# Side-chain changes in a nanobody directed at a YafQ family toxin

The nanobody covers a surface formed by the target's N-terminal strand, the helices beside it and a nearby loop. The target is a bacterial YafQ family toxin from a type II toxin-antitoxin system. All structures and binding outcomes here are computed, and none is measured in the laboratory.

Target sequence: MNLVYTSQFKKDYKRVRRQGKNDCLLAAVVKRLLSGERLPEQYRDHRLKGCWKGRRECHITANWLLVYCIRGDDLILERTGTHSELFQE

Starting nanobody: EVQLVESGGGLVQPGGSLRLSCAASGVSFSVITTGWFRQAPGKGREFVATHSQIFSSGRTNYADSVKGRFTISRDNAGNSVYLQMNSLRAEDTAVYYCLFSPRFSSSYGERDGYWGQGTQVTVSS

In silico complex, binder last:
Amino acid sequence: MNLVYTSQFKKDYKRVRRQGKNDCLLAAVVKRLLSGERLPEQYRDHRLKGCWKGRRECHITANWLLVYCIRGDDLILERTGTHSELFQE
Amino acid sequence: EVQLVESGGGLVQPGGSLRLSCAASGVSFSVITTGWFRQAPGKGREFVATHSQIFSSGRTNYADSVKGRFTISRDNAGNSVYLQMNSLRAEDTAVYYCLFSPRFSSSYGERDGYWGQGTQVTVSS
Repeated sequence: MNLVYTSQFKKDYKRVRRQGKNDCLLAAVVKRLLSGERLPEQYRDHRLKGCWKGRRECHITANWLLVYCIRGDDLILERTGTHSELFQE
Repeated sequence: EVQLVESGGGLVQPGGSLRLSCAASGVSFSVITTGWFRQAPGKGREFVATHSQIFSSGRTNYADSVKGRFTISRDNAGNSVYLQMNSLRAEDTAVYYCLFSPRFSSSYGERDGYWGQGTQVTVSS
């Protein structure tokens, strides 16, 4: 599976790094997604609705989210950050 | 386009050492995996070593036949990968190919990334 970053994900990732978040936790989630299938239930992975339809969301930690989609053989990372950063802007 | 420039192959005596280099240019994708594969005459392409990097998390894998003798390394800034080969044996004789890939996988074929043209390593007395 190919790993793809959107422009917005790159901006979000820079913000996450400036905040001092541990990107090893993000890498662990992404590695599991790249290996093929189901995240453990603790990540609360689910489909998004409305304007986010076709994307999925999971919880890297309780208040740190990853928004992504899978298209063919591509894992596309779209957004990351807190719920307020992604949905209240 | 993507261009891979390999160097470091050659003829060496058993027990000797070689260092292979592969430099990539024109890369527009995130390089998740770099590695080295080899192909002896009449055989299929065989895994030698890979390094995969996802954010700050890295992982190296070696074929059992080269563990302790070969070391893969990567220049994160320069898009280069290296293979230090020590204690070379006749069975290491092969064409060595570098791989640059946007994939994290258990196997890599021709469509799973970009491959070098190959460099010959010959271990002979």

Numbering runs sequentially along each chain rather than following an antibody scheme. Changes always refer to the nanobody, and each trial is compared with the parent sequence, the best design up to that point.

## Trial 1: S30V + F55S + F104K

S30V + F55S + F104K gives a much poorer predicted binder, with no reliable pose. In the parent sequence, Phe55 of CDR2 lies against the target's Tyr5, Phe9, Tyr13, Leu26, Ala27 and Val30, a hydrophobic patch that serine is too small and polar to cover. Lysine at 104 in CDR3 also brings positive charge toward target Lys31. Both probably matter more than Ser30 of CDR1, which only grazes target Tyr5.

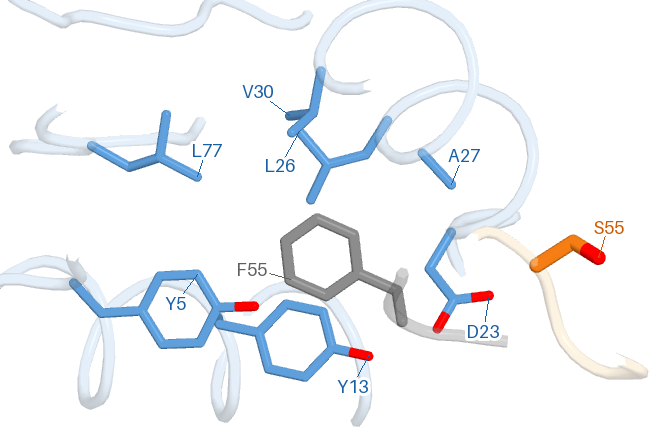
F55S laid onto the parent pose near target Tyr5, Tyr13, Leu26 and Val30, with the old side chain gray, the new one orange and target residues blue. These views use one predicted model apiece and draw its polar contacts as dashes; only those that persist from model to model count as bonds in the text.

## Trial 2: I32S + S56Y

Predicted binding is much poorer with I32S + S56Y, and the placement becomes uncertain. Ile32 of CDR1 rests on target Leu3, while Ser56 of CDR2 hydrogen-bonds to target Asp23. Serine probably gives up the nonpolar contact, and tyrosine may be too long to reproduce the bond.

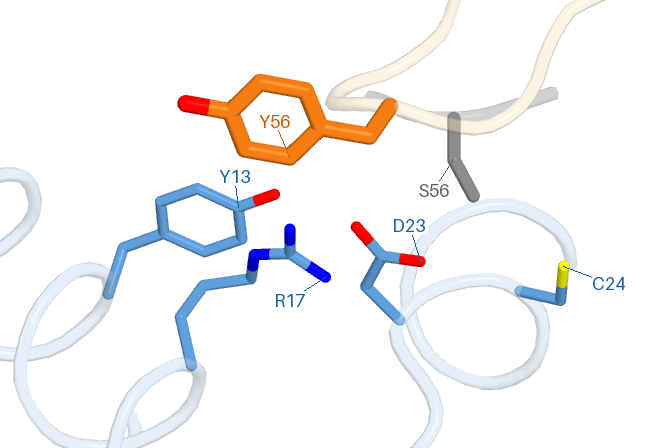
S56Y with target Tyr13, Arg17, Asp23 and Cys24.

## Trial 3: S56R + R103Y

The S56R + R103Y variant is a poorer predicted binder and lacks a dependable pose. Arg103 of CDR3 hydrogen-bonds to target Asn2 and forms a salt bridge with target Asp73, which neutral tyrosine cannot do. Arginine at 56 could in principle pair with target Asp23, but the combination still falls short.

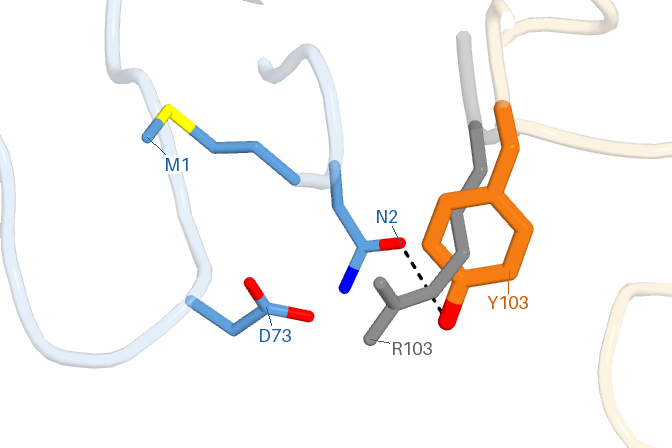
R103Y with target Met1, Asn2 and Asp73.

## Trial 4: I32G + S56G + R103P

Together, I32G + S56G + R103P make a much poorer predicted binder whose position is unresolved. They remove the side chains that meet target Leu3, Asp23 and Asp73. Glycine and proline may also alter the loop shapes.

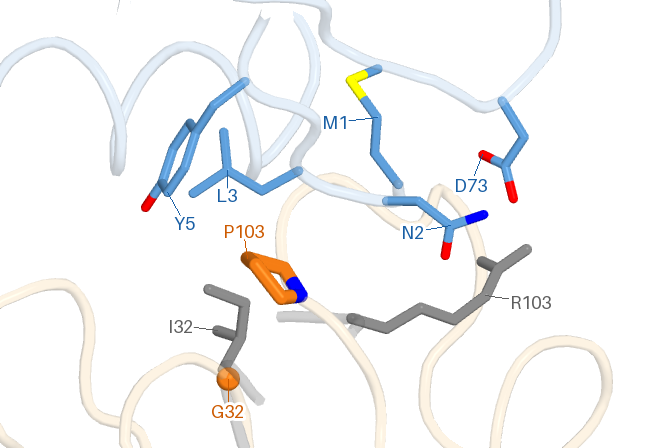
R103P and I32G laid onto the parent pose near target Asn2, Leu3 and Asp73.

## Trial 5: I32V + P102S

I32V + P102S yields a better predicted binder and becomes the parent sequence. Valine keeps the contact with target Leu3. In CDR3, Ser102 retains proline's backbone hydrogen bond with Leu3 and replaces its packing against target Asn2 with a hydrogen bond. That polar pairing plausibly explains the gain, although valine may contribute.

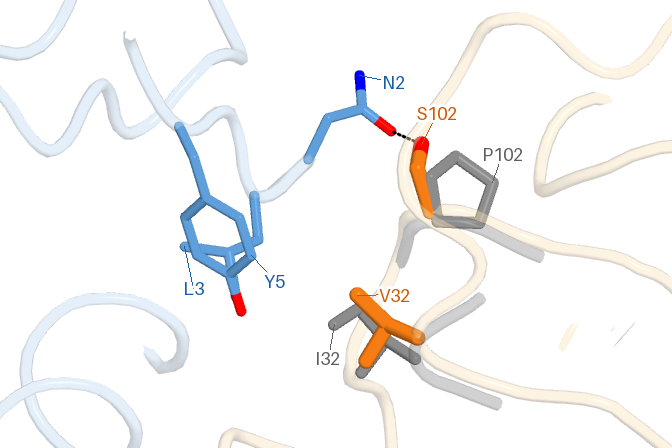
P102S and I32V with target Asn2, Leu3 and Tyr5.

## Trial 6: S30D + F104E

A much poorer predicted binder results from S30D + F104E, with no trustworthy pose. Ser30 now sits against target Tyr5, and Phe104 against target Lys31 and Leu34. Glutamate might complement the lysine, but placing acids at these packing contacts probably costs more than it returns.

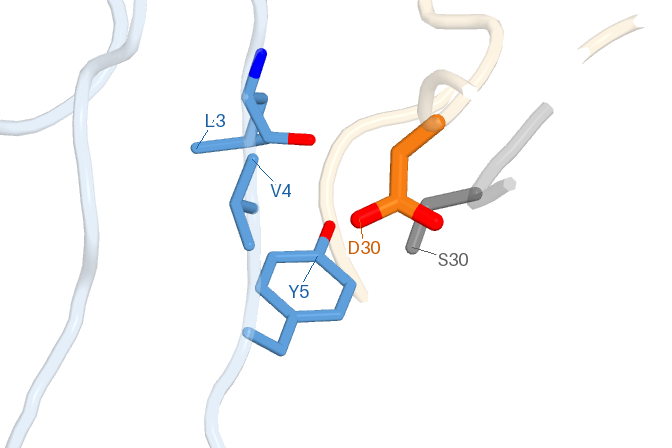
S30D with target Leu3, Val4 and Tyr5.

## Trial 7: V32W + S56N + R103I

With V32W + S56N + R103I, the nanobody is a much poorer predicted binder and cannot be placed reliably. Tryptophan may crowd target Leu3, asparagine may disturb Ser56's hydrogen bonding to target Asp23, and isoleucine cannot form the salt bridge with target Asp73.

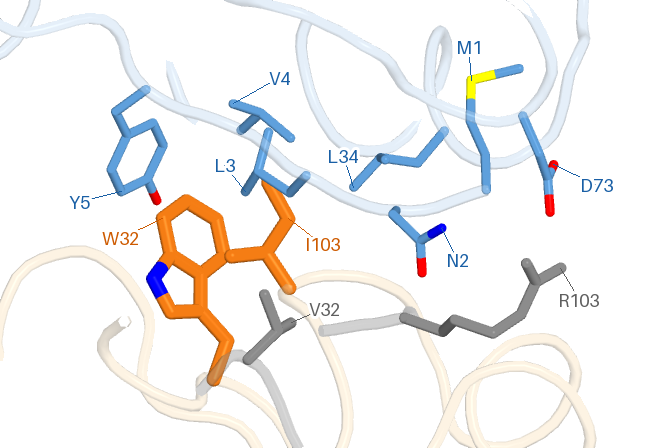
R103I and V32W laid onto the parent pose near target Met1, Leu3 and Asp73.

## Trial 8: Q53R + F104Y

The pair Q53R + F104Y produces a better predicted binder and is carried forward. Tyrosine preserves the aromatic packing on target Lys31 and Leu34, and the neighbouring Arg103 gains contact with target Asn2. Position 53 in CDR2 has no persistent target contact before or after. Neither change can be credited alone.

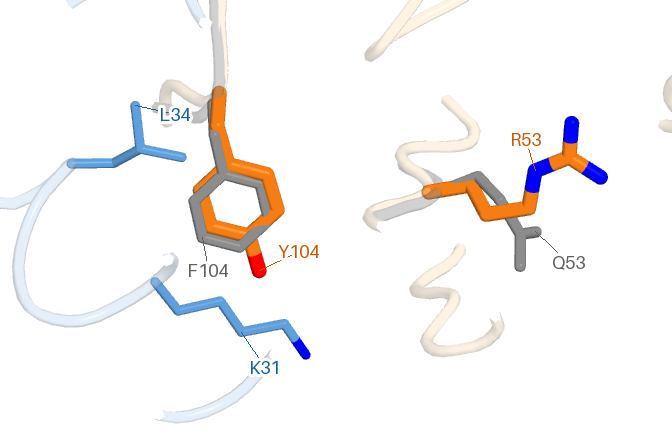
F104Y and Q53R with target Lys31 and Leu34.

## Trial 9: S30F + R103T

S30F + R103T is a much poorer predicted binder. Phe30 still meets target Tyr5, but Thr103 loses arginine's packing on target Met1 and Asn2 and its salt bridge with Asp73. Ser102 also loses its hydrogen bond to Asn2, suggesting that the long arginine helps seat CDR3.

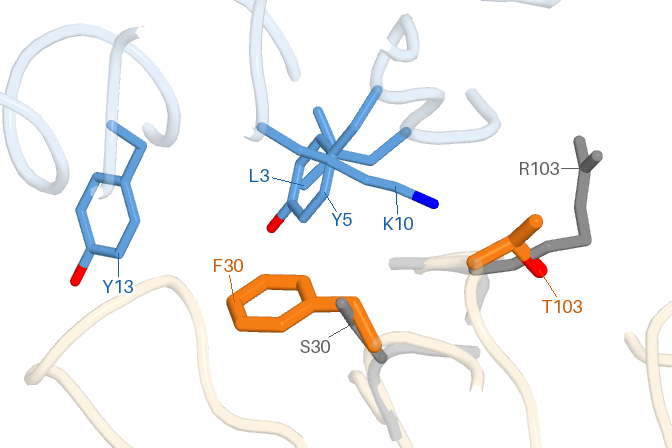
R103T and S30F, with the old binder laid onto the new pose, near target Leu3, Tyr5, Lys10 and Tyr13.

## Trial 10: S56T + S102T

The two changes S56T + S102T give a poorer predicted binder. Both threonines keep the serines' hydrogen bonds, and Thr56 adds packing on target Asp23. However, Ile54 of CDR2 loses contact with target Leu3, Phe55 with Asp23 and Arg103 with Met1. The extra methyl groups may nudge these neighbours out of place.

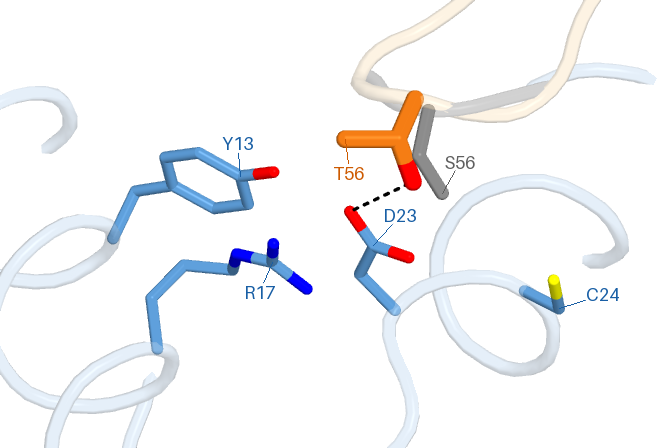
S56T with target Tyr13, Arg17, Asp23 and Cys24.

## Trial 11: F55P + S102V

F55P + S102V leaves a much poorer predicted binder without a settled pose. Proline lacks the reach of Phe55 across the hydrophobic patch, and valine has no hydroxyl for target Asn2. Either loss could be responsible.

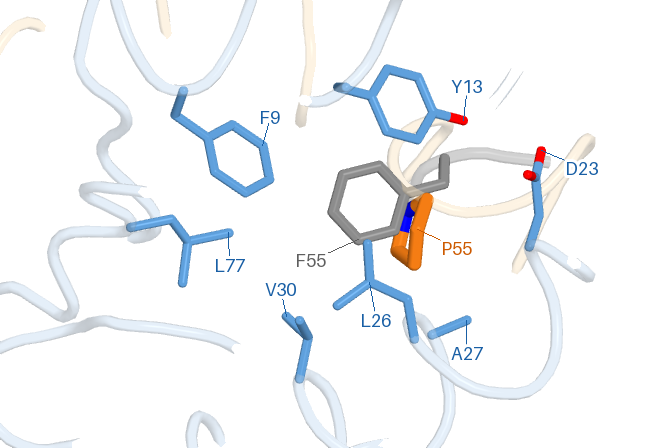
F55P with target Phe9, Tyr13, Leu26 and Val30.

## Trial 12: F55M + S102I

The nanobody carrying F55M + S102I is a much poorer predicted binder. Met55 reaches target Tyr5, Phe9, Tyr13 and Leu26 but misses Asp23, Ala27 and Val30. Ile102 rests on target Asn2 without the hydrogen bonds to Asn2 and Leu3, and Arg103 leaves target Met1. Hydrophobic character alone appears insufficient for this pair.

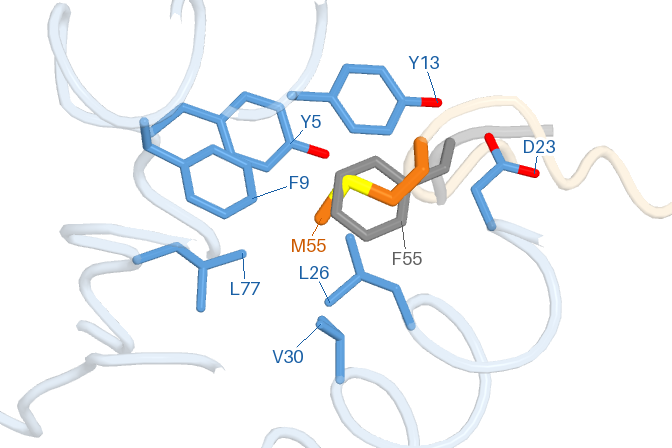
F55M with target Tyr5, Phe9, Tyr13, Leu26 and Val30.

## Trial 13: S102N + Y104K

For S102N + Y104K, the outcome is a much poorer predicted binder of uncertain placement. Asparagine can hydrogen-bond but may be too large beside target Asn2. Lysine replaces the ring lying on target Lys31 and Leu34 with a charge that could repel Lys31.

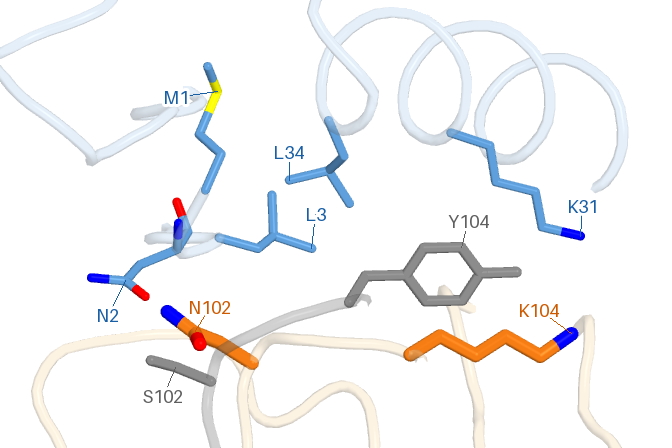
S102N and Y104K with target Asn2, Leu3, Lys31 and Leu34.

## Trial 14: V32A + F55L + S102T

V32A + F55L + S102T is a poorer predicted binder. Ala32 no longer holds target Leu3, and Thr102 only brushes target Asn2, losing the bonds to Asn2 and Leu3. Leu55 covers much of the hydrophobic patch and gains a backbone hydrogen bond to target Tyr5, but misses Asp23 and Val30. The nanobody seems to shift: Ile54 trades target Leu3 for Leu34, Ser56 bonds to target Tyr13, and Arg59 approaches the like-charged target Lys31.

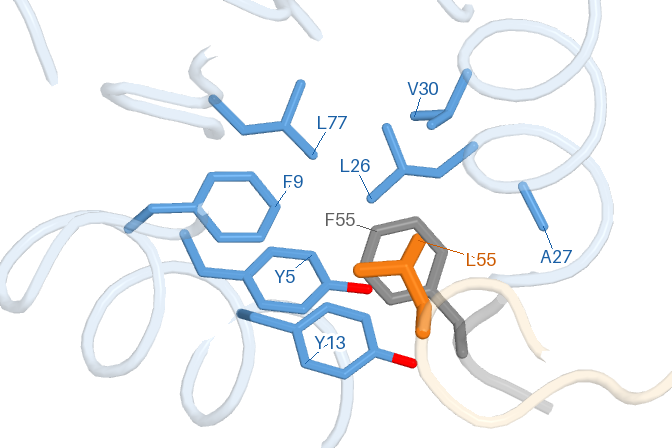
F55L with target Tyr5, Phe9, Tyr13, Leu26 and Val30.

## Trial 15: G58S + S105G + E110D

G58S + S105G + E110D gives a better predicted binder, which becomes the parent sequence. Position 58 in CDR2 and positions 105 and 110 in CDR3 make no lasting target contact before or after. The contacts therefore do not explain the gain, though an effect on loop conformation is possible.

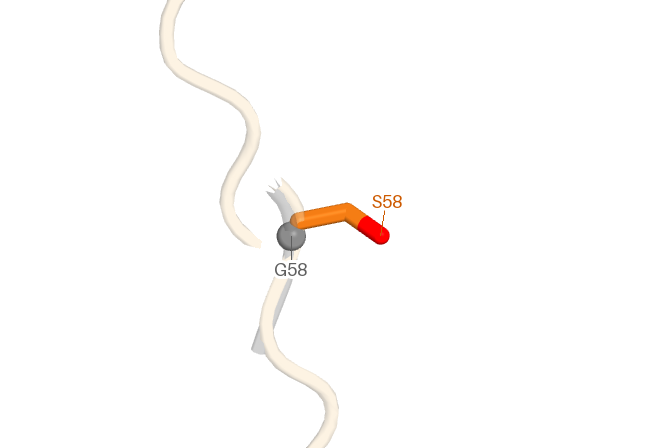
G58S, with no target residue close enough to be drawn.

## Trial 16: S56M + S102T

A poorer predicted binder follows from S56M + S102T. Met56 lies against target Arg17 and Asp23 but loses serine's hydrogen bonding to Asp23, a likely cost. Thr102 keeps its bonds, and Tyr104 gains a backbone hydrogen bond with target Met1, while Phe55 loses contact with Asp23 and Arg103 with Asn2.

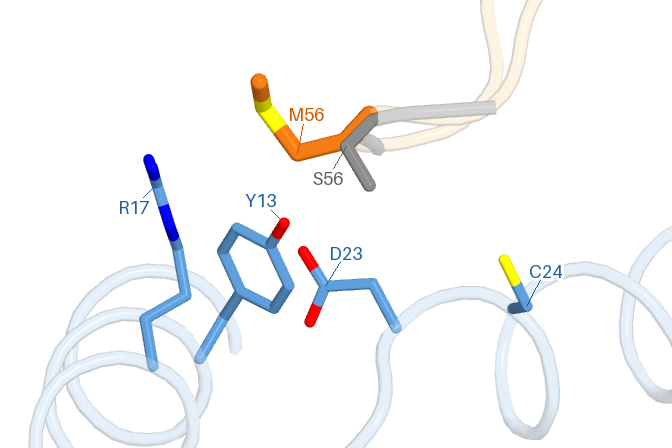
S56M with target Tyr13, Arg17, Asp23 and Cys24.

## The final design

The best design is that of trial 15, combining I32V + Q53R + G58S + P102S + F104Y + S105G + E110D. It is a much better predicted binder than the starting nanobody, and its modelled interface is moderately confident.

Final sequence: EVQLVESGGGLVQPGGSLRLSCAASGVSFSVVTTGWFRQAPGKGREFVATHSRIFSSSRTNYADSVKGRFTISRDNAGNSVYLQMNSLRAEDTAVYYCLFSSRYGSSYGDRDGYWGQGTQVTVSS

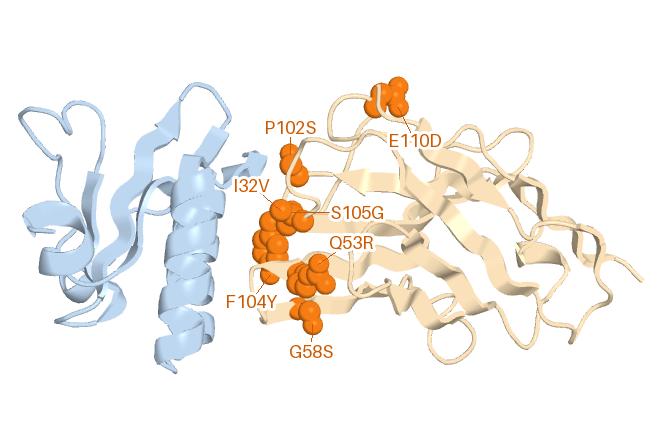
The whole final complex, with the target pale blue, the binder pale orange and the side chains that differ from the start as orange spheres.

## What the target wants from a binder

Because every trial combines changes, preferences at single positions are inferences. In CDR2, the predictions favor phenylalanine at 55 across the target's hydrophobic patch, with Ile54 against target Leu3, Ala27, Val30 and Lys31. Small hydroxyl residues complete this loop's contacts: Ser56 bonds to target Asp23 and Ser57 to target Lys31.

Along the target's N-terminal strand, they favor Ser30 beside Tyr5, a modest branched side chain at 32 against Leu3, and Ser102 bonded to Asn2 and the Leu3 backbone. Position 103 suits a long, positive arginine that reaches target Asp73, and position 104 an aromatic ring over target Lys31 and Leu34.

The predictions disfavor designs that replace Phe55 or Arg103, put a charge at 104, make position 32 very small or very bulky, or enlarge the serines at 56 and 102, even to threonine.